# Antibody Fv variants against a nitrate ABC transporter ATPase

Target, a nitrate ABC transporter ATPase from Coriobacteriia: MTKCMRDVVLEDPMFGEFLVDKGFPFSVENPITELVTFEDVVQMRRLDKDAFLAEYDAYRSNGGRLAEGAGSR

Starting Fv, with heavy and light chains each numbered sequentially: VH: EVQLVQSGAEVKKPGASVKVSCKASGYTFTDYRMHWVRQAPGQGLEWIGGINLRRLKGFYRRKFQGRVTMTADTSTSTVYMELSSLRSEDTAVYYCARLDLTLQAFDYWGQGTLVTVSS VL: DVQVTQSPSSLSASVGDRVTITCRSSESNKNDPGFIVYSWYLHKPGKAPQLLIYETSNRASGVPDRFSGSGSGTDFTLTISSLQPEDFATYYCQQLFFIISTFGQGTKVEIK

Predicted complex (target, then binder):
Amino acid sequence: MTKCMRDVVLEDPMFGEFLVDKGFPFSVENPITELVTFEDVVQMRRLDKDAFLAEYDAYRSNGGRLAEGAGSR
Amino acid sequence: EVQLVQSGAEVKKPGASVKVSCKASGYTFTDYRMHWVRQAPGQGLEWIGGINLRRLKGFYRRKFQGRVTMTADTSTSTVYMELSSLRSEDTAVYYCARLDLTLQAFDYWGQGTLVTVSS
Amino acid sequence: DVQVTQSPSSLSASVGDRVTITCRSSESNKNDPGFIVYSWYLHKPGKAPQLLIYETSNRASGVPDRFSGSGSGTDFTLTISSLQPEDFATYYCQQLFFIISTFGQGTKVEIK
């Protein structure tokens, strides 16, 4: 919750790939990943946190690919 | 009601440091970032940096890196900005401003603190 | 570094006039445009800045209907449809890239 996005994606690289596939700029090389937390992203994009994490669970189950019809945001 | 109340005016000599406080009330202090913005006489608004109040971690504009430190006391809902190695060009009104990431804007501002740097 | 330029730097107007202020960013193509937002502030001497418009076109709470914002890409506009005596002030646009802020240089609106 309080971790920066860089730490989040280093600890769970597949989540980092999910975020990039969803159109977020969170690679470990991007300086912005050190400045924001996942909760910041939830607020800025007005995400339903539970629904977003459920999409990630589906992404993991689908071999690291977005389900058909899932888009950015 | 959201309020940001800043400490009083300061007069400093070149080379000194100043520490300005900003006390927040009327909301959950750690749910928002606090930023600092200044205005020198005859100039526009200039962003200095901000602090994440959950991580207690500051991020500063490159121009101020090494001279500015932002800290907070969550028990008193107060943010501090300390600016060191003061020069006459640092004479300005300093504002704290709450960043609302849902609005993606500074929705509430402190009343401002005049810092005067003179020999 | 991003630069944000307002036009004009100052203007003279009468009560009842329609006033338009523009804001242009220098570097939108270097950052992900989906994470760059624009807002407008009013600032009077001796007072704190006041948020007018956030996310291009949304009025902040308590802001009168005569204020409107529009724009896309790198070009953004604040419009005051019928200038009132309390509207003589300096107006600032702001670009926010996540938590990184850049202000325009300001536009002073004066009594003609």

All structures and binding outcomes here are computed predictions, and none has been tested by experiment.

## Trial 1: heavy Phe59Glu + Leu101Ile

In the starting Fv, the first parent, heavy Phe59 rests on target Leu35, and heavy Leu101 lies against target Asp40, Gln43 and Met44. Predicted binding deteriorates after these mutations, and the parent stays.

The new side chains keep the same partners, so the contacts do not explain the loss. A charge beside the nonpolar target Leu35 or the altered branching at heavy 101 could be responsible.

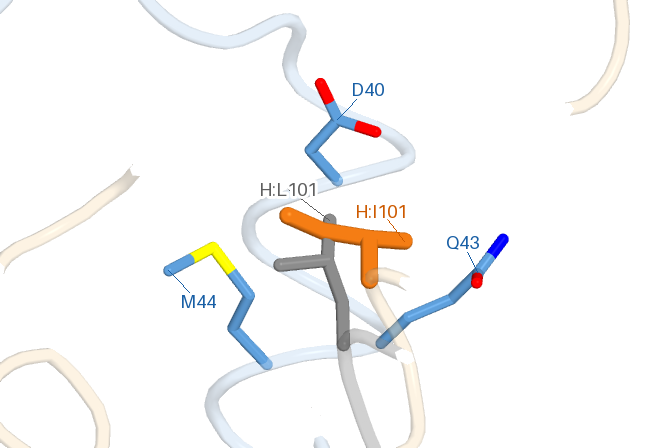
Heavy Leu101Ile, with the old side chain in gray, the new one in orange, and target Asp40, Gln43 and Met44 in blue. Dashes in these pictures mark polar contacts in a single prediction; the text follows the consensus of the predictions, so the two can differ.

## Trial 2: heavy Arg33Phe + Arg54Lys

Heavy Arg33 forms a salt bridge with target Asp40 and a hydrogen bond to the target Leu35 backbone, while heavy Arg54 touches target Thr2. With these mutations, the Fv is predicted to bind about as tightly, and the parent stays.

Heavy Phe33 only leans on target Asp40, but heavy Lys54 takes over the salt bridge, and heavy Asn52 gains hydrogen bonds to target Asp40 and the Leu35 backbone. These neighbors probably compensate for the missing arginine.

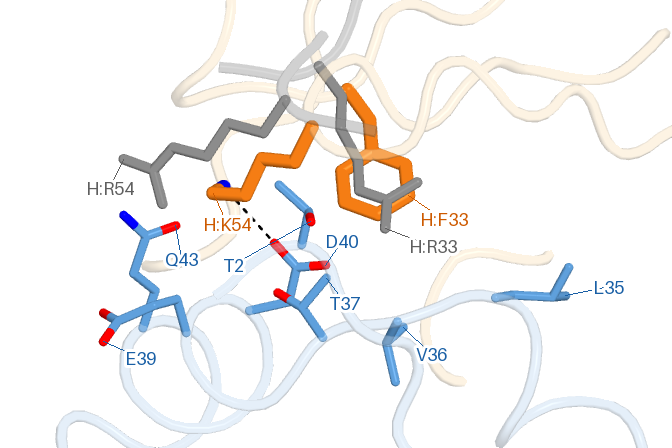
Heavy Arg33Phe + Arg54Lys near target Thr2, Leu35 and Asp40.

## Trial 3: light Gly34Glu

Light Gly34, in CDR-L1, only grazes target Arg45. The mutation puts modelled binding up against the parent, and this variant becomes the new parent.

Light Glu34 makes a salt bridge and a backbone hydrogen bond with target Arg45, while light Phe97 and Ile100 reach target Ile32. A better anchored loop may help the neighboring nonpolar side chains settle.

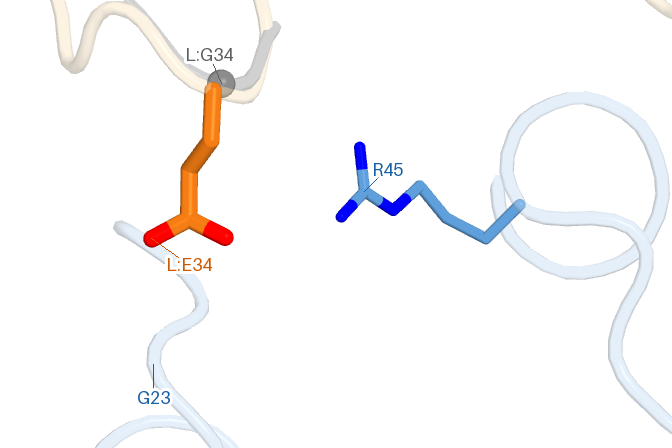
Light Gly34Glu with target Gly23 and Arg45.

## Trial 4: heavy Asn52Ile

Heavy Asn52, in CDR-H2, makes glancing contact with target Thr37. The computed binding call for Asn52Ile is a loss, so asparagine stays.

Heavy Ile52 meets target Leu35, while heavy Arg55 leaves target Thr2 for the backbone of target Glu34. A branched, nonpolar side chain may disturb this loop, and it cannot make the hydrogen bonds that asparagine shows in trial 2.

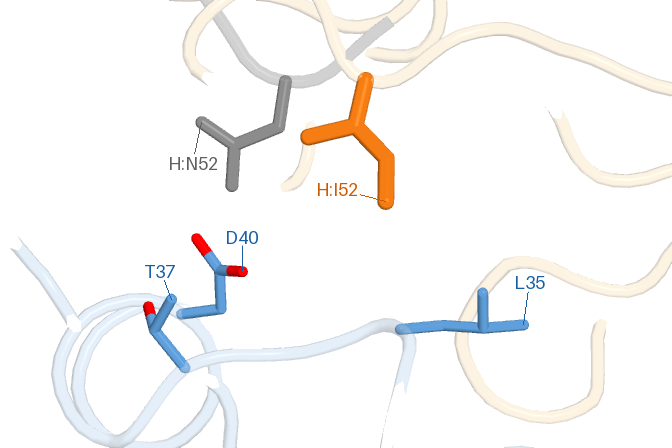
Heavy Asn52Ile beside target Leu35, Thr37 and Asp40.

## Trial 5: light Asp32Tyr + Ile99Val

Light Asp32 brushes target Gly23, and light Ile99 sits against target Leu35. Predicted engagement of the target intensifies, and both mutations enter the parent.

Light Tyr32 lies on target Pro25, joined by light Phe97, while light Val99 keeps the Leu35 contact. Heavy Thr102 gains a hydrogen bond to target Gln43, although light Glu34 loses its salt bridge. Aromatic rings pair well with proline, which makes tyrosine a plausible source of the gain, but neither mutation is tested alone.

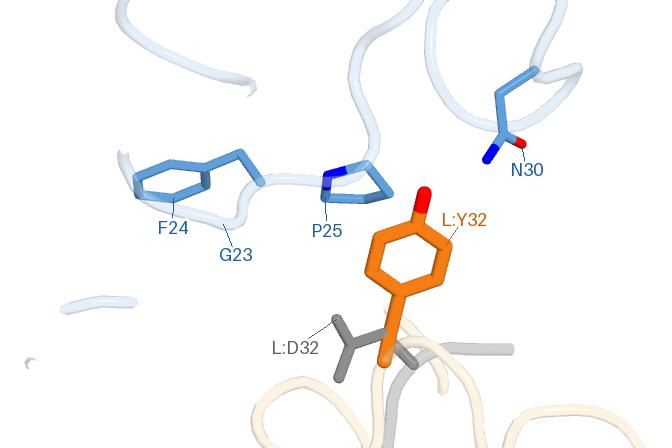
Light Asp32Tyr near target Gly23, Phe24 and Pro25.

## Trial 6: light Tyr32Asp + Glu34Tyr

Light Tyr32 covers target Pro25, and light Glu34 has a backbone hydrogen bond with target Arg45. Modelled binding deteriorates sharply after this pair, and neither mutation is kept.

Light Asp32 finds no lasting partner, and light Tyr34 rests on target Arg45 without the hydrogen bond. Light Phe35 also loses target Gly23, and light Phe97 loses target Pro25. Removing the ring contact and the loop's anchor together probably loosens the whole patch, though the share of each is unknown.

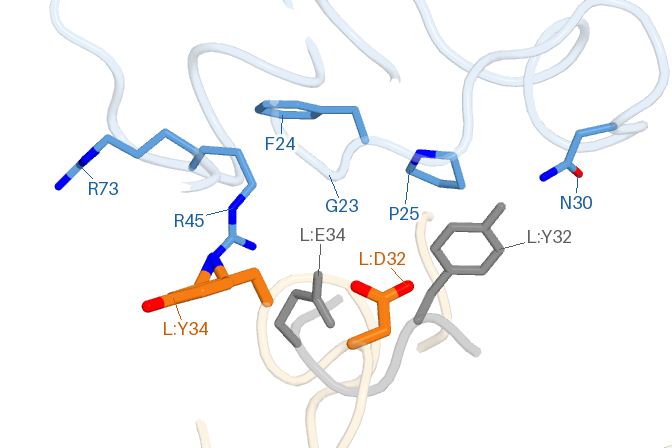
Light Tyr32Asp + Glu34Tyr with target Gly23, Phe24, Pro25 and Arg45.

## Trial 7: heavy Asp100Thr

Heavy Asp100, in CDR-H3, has no stable contact with the target. With Asp100Thr, the Fv is expected to bind less tightly, so the parent stands.

Threonine makes no stable contact either, but heavy Thr102 loses its hydrogen bond to target Gln43, and light Phe97 leaves target Pro25. Direct contacts do not explain the result; aspartate may help hold the loop's shape.

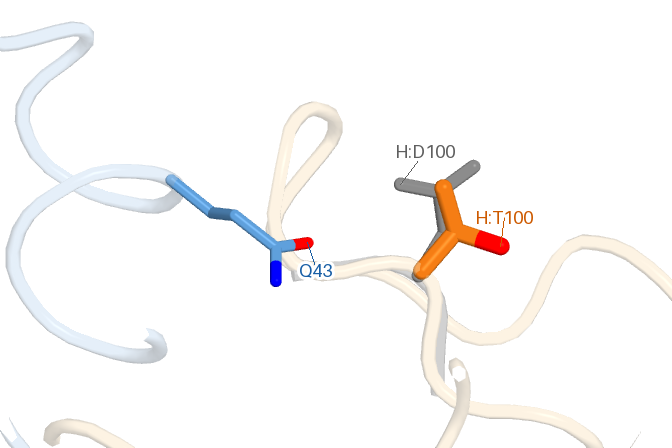
Heavy Asp100Thr and target Gln43.

## Trial 8: heavy Thr102Leu + Leu103Arg

Heavy Thr102 hydrogen-bonds to target Gln43 and, through its backbone, to target Arg46. Heavy Leu103 has no regular target partner. The pair leaves predicted binding roughly flat against the parent and is not carried forward.

Heavy Leu102 keeps the backbone bond and lies along target Gln43, while heavy Arg103 just skims target Arg46. Nonpolar contact may offset the lost side-chain hydrogen bond.

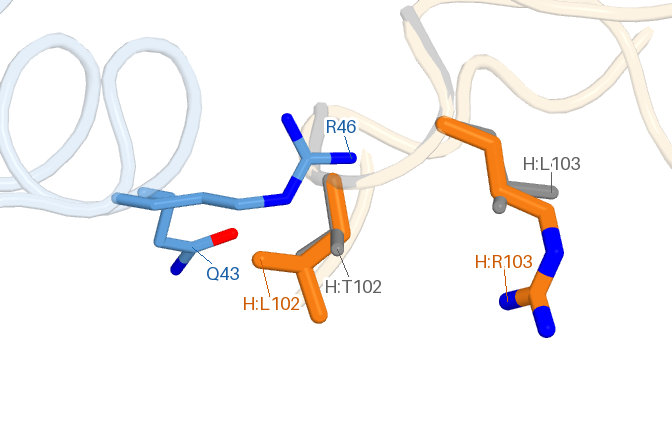
Heavy Thr102Leu + Leu103Arg beside target Gln43 and Arg46.

## Trial 9: heavy Arg55Ile

Heavy Arg55 lies against target Thr2 and hydrogen-bonds to its backbone. The computed binding call for Arg55Ile is a gain, and the variant becomes the parent.

Heavy Ile55 contacts target Thr2 and Cys4. Nearby, heavy Asn52 now hydrogen-bonds to target Asp40 and replaces heavy Arg33 at the target Leu35 backbone, while heavy Lys57 forms a salt bridge with target Glu34. The compact nonpolar side chain seems to seat CDR-H2 so that its polar residues find partners, outweighing some lost CDR-L3 packing.

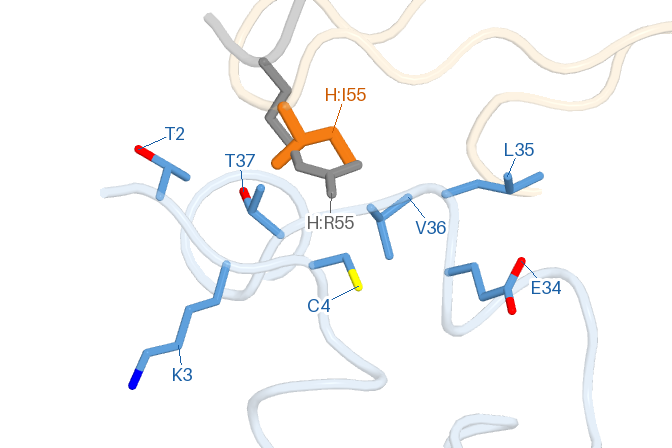
Heavy Arg55Ile with target Thr2, Cys4, Glu34 and Leu35.

## Trial 10: light Phe97Ile

Light Phe97, in CDR-L3, spans target Pro25 and Ile32. Modelled engagement by the Phe97Ile variant wanes steeply, and phenylalanine is retained.

Light Ile97 holds no steady contact with the target. Light Phe35 also loses target Gly23, and heavy Ile55 loses target Cys4. Isoleucine probably lacks the ring's reach, so being hydrophobic is not enough here.

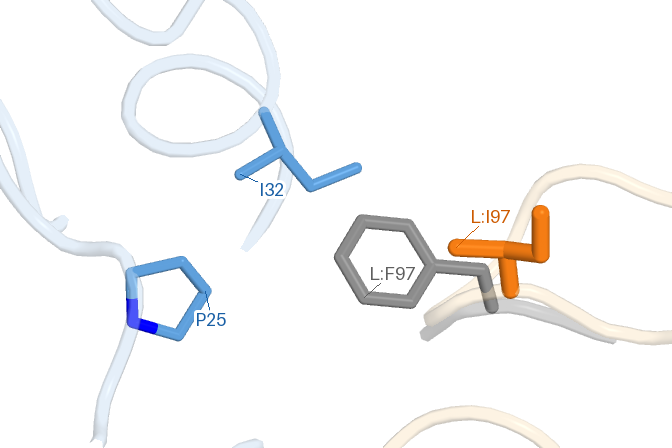
Light Phe97Ile facing target Pro25 and Ile32.

## Trial 11: heavy Asn52Met

In this parent, heavy Asn52 hydrogen-bonds to target Asp40 and the Leu35 backbone. Predicted binding deteriorates after Asn52Met, and the mutation is dropped.

Heavy Met52 touches target Leu35 without those bonds, while heavy Lys57 and light Val99 lose contact with that leucine. Heavy Arg33 regains its bond to the target backbone, but this apparently cannot make up for the missing amide.

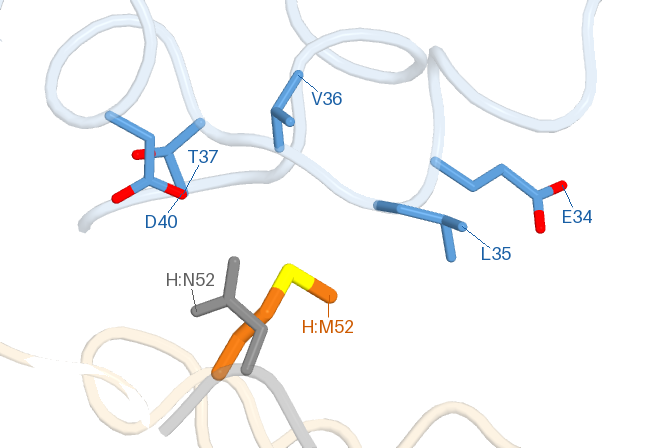
Heavy Asn52Met near target Leu35, Thr37 and Asp40.

## Trial 12: light Phe35Ile

Light Phe35 nestles among target Gly23, Phe24, Pro25 and Arg45. With Phe35Ile, the Fv is predicted to bind less tightly, and the parent is unchanged.

Light Ile35 keeps target Phe24 and Arg45 but misses Gly23 and Pro25. The broad, flat ring likely covers this surface more fully than a smaller branched side chain can.

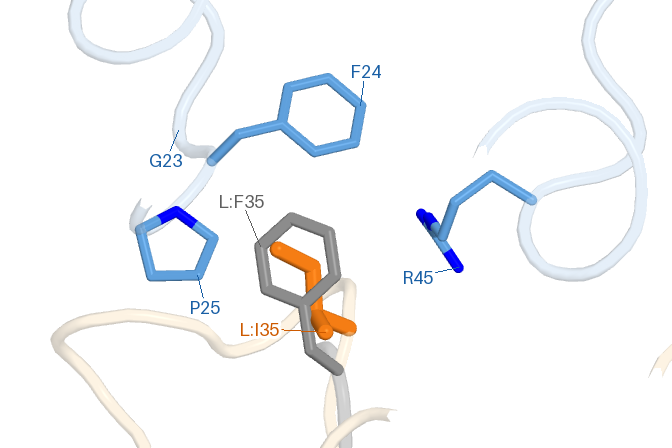
Light Phe35Ile among target Gly23, Phe24, Pro25 and Arg45.

## Trial 13: light Tyr32Phe

Light Tyr32 now rests on target Phe24 and Pro25. Tyr32Phe leaves computed binding about level with the parent, which keeps its tyrosine.

Light Phe32 touches the same residues, and the other contacts hold. The ring appears to do the work, with little help from the hydroxyl.

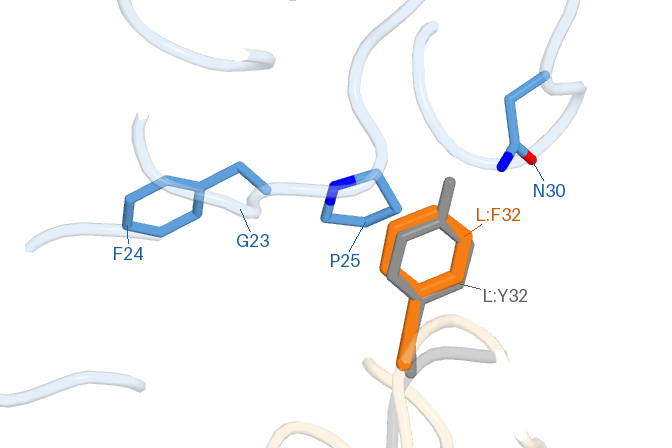
Light Tyr32Phe beside target Phe24 and Pro25.

## Trial 14: heavy Asn52Val

Heavy Asn52 links to target Asp40 and the Leu35 backbone by hydrogen bonds. The predicted binding call for Asn52Val is a large loss, and the parent stays.

Heavy Val52 offers only nonpolar contact with target Leu35, and light Phe97 slips off target Pro25. Isoleucine, methionine and valine all fall short of their parents, which suggests a need for hydrogen bonding at heavy 52. The contacts do not show why valine costs so much.

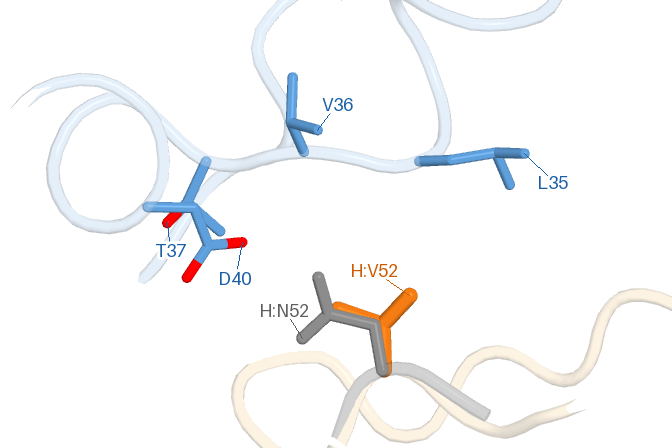
Heavy Asn52Val with target Leu35, Val36, Thr37 and Asp40.

## Trial 15: heavy Phe59Asn + light Phe98Leu

Heavy Phe59 lies on target Leu35, and light Phe98 fits against target Pro25, Phe26, Ile32 and Val36. Modelled engagement by this variant wanes greatly, and neither mutation is adopted.

Heavy Asn59 still touches target Leu35. Light Leu98 keeps target Phe26 and Ile32 and adds Met44, but gives up Pro25 and Val36. Heavy Arg33 also loses its salt bridge with target Asp40. Removing the rings probably weakens hydrophobic packing, though the loss cannot be assigned to either one.

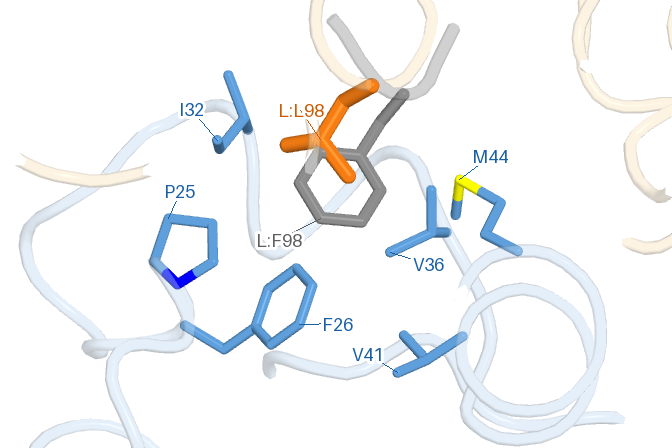
Light Phe98Leu among target Pro25, Phe26, Ile32, Val36 and Met44.

## The best design and what the target favors

The best design is the trial 9 variant, which carries heavy Arg55Ile and light Asp32Tyr + Gly34Glu + Ile99Val. It is predicted to bind far better than the start, with a confidently modelled interface.

Its sequence: VH: EVQLVQSGAEVKKPGASVKVSCKASGYTFTDYRMHWVRQAPGQGLEWIGGINLRILKGFYRRKFQGRVTMTADTSTSTVYMELSSLRSEDTAVYYCARLDLTLQAFDYWGQGTLVTVSS VL: DVQVTQSPSSLSASVGDRVTITCRSSESNKNYPEFIVYSWYLHKPGKAPQLLIYETSNRASGVPDRFSGSGSGTDFTLTISSLQPEDFATYYCQQLFFVISTFGQGTKVEIK

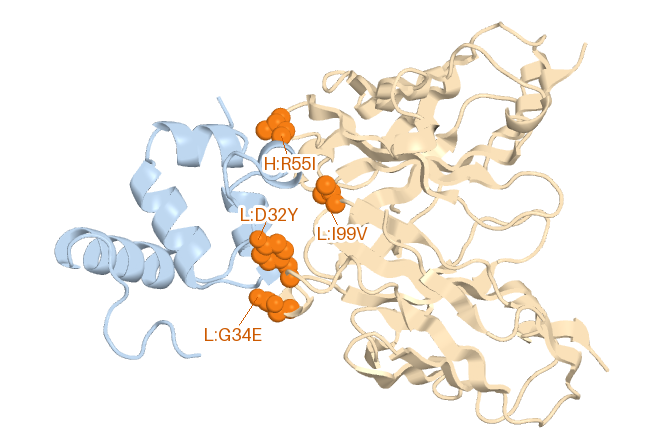
The final complex, with the target in pale blue, the Fv in pale orange and the side chains that differ from the start as orange spheres.

On the light chain, the predictions favor aromatic rings around target Pro25. Phenylalanine is preferred at light 35 and especially light 97, and either tyrosine or phenylalanine serves at light 32. Light Phe98 also looks worth keeping, as does heavy Phe59 on target Leu35, although the evidence for both comes from paired mutations. Glutamate is favored over glycine at light 34, beside target Arg45.

On the heavy chain, the predictions favor asparagine at 52 for hydrogen bonding to target Asp40 and the Leu35 backbone, and isoleucine over arginine at 55, against target Thr2 and Cys4. Heavy Arg33, heavy Lys57 and light Glu55 supply opposite charges for target Asp40, Glu34 and Arg46, respectively, while heavy Leu101 and Gln104 cover target Met44. Heavy 33 with 54, and 102 with 103, tolerate the paired changes tried.

The predictions argue against nonpolar side chains at heavy 52, against trading the interface rings for smaller residues, and against assuming that a residue such as heavy Asp100 is free to change because it makes no steady contact with the target.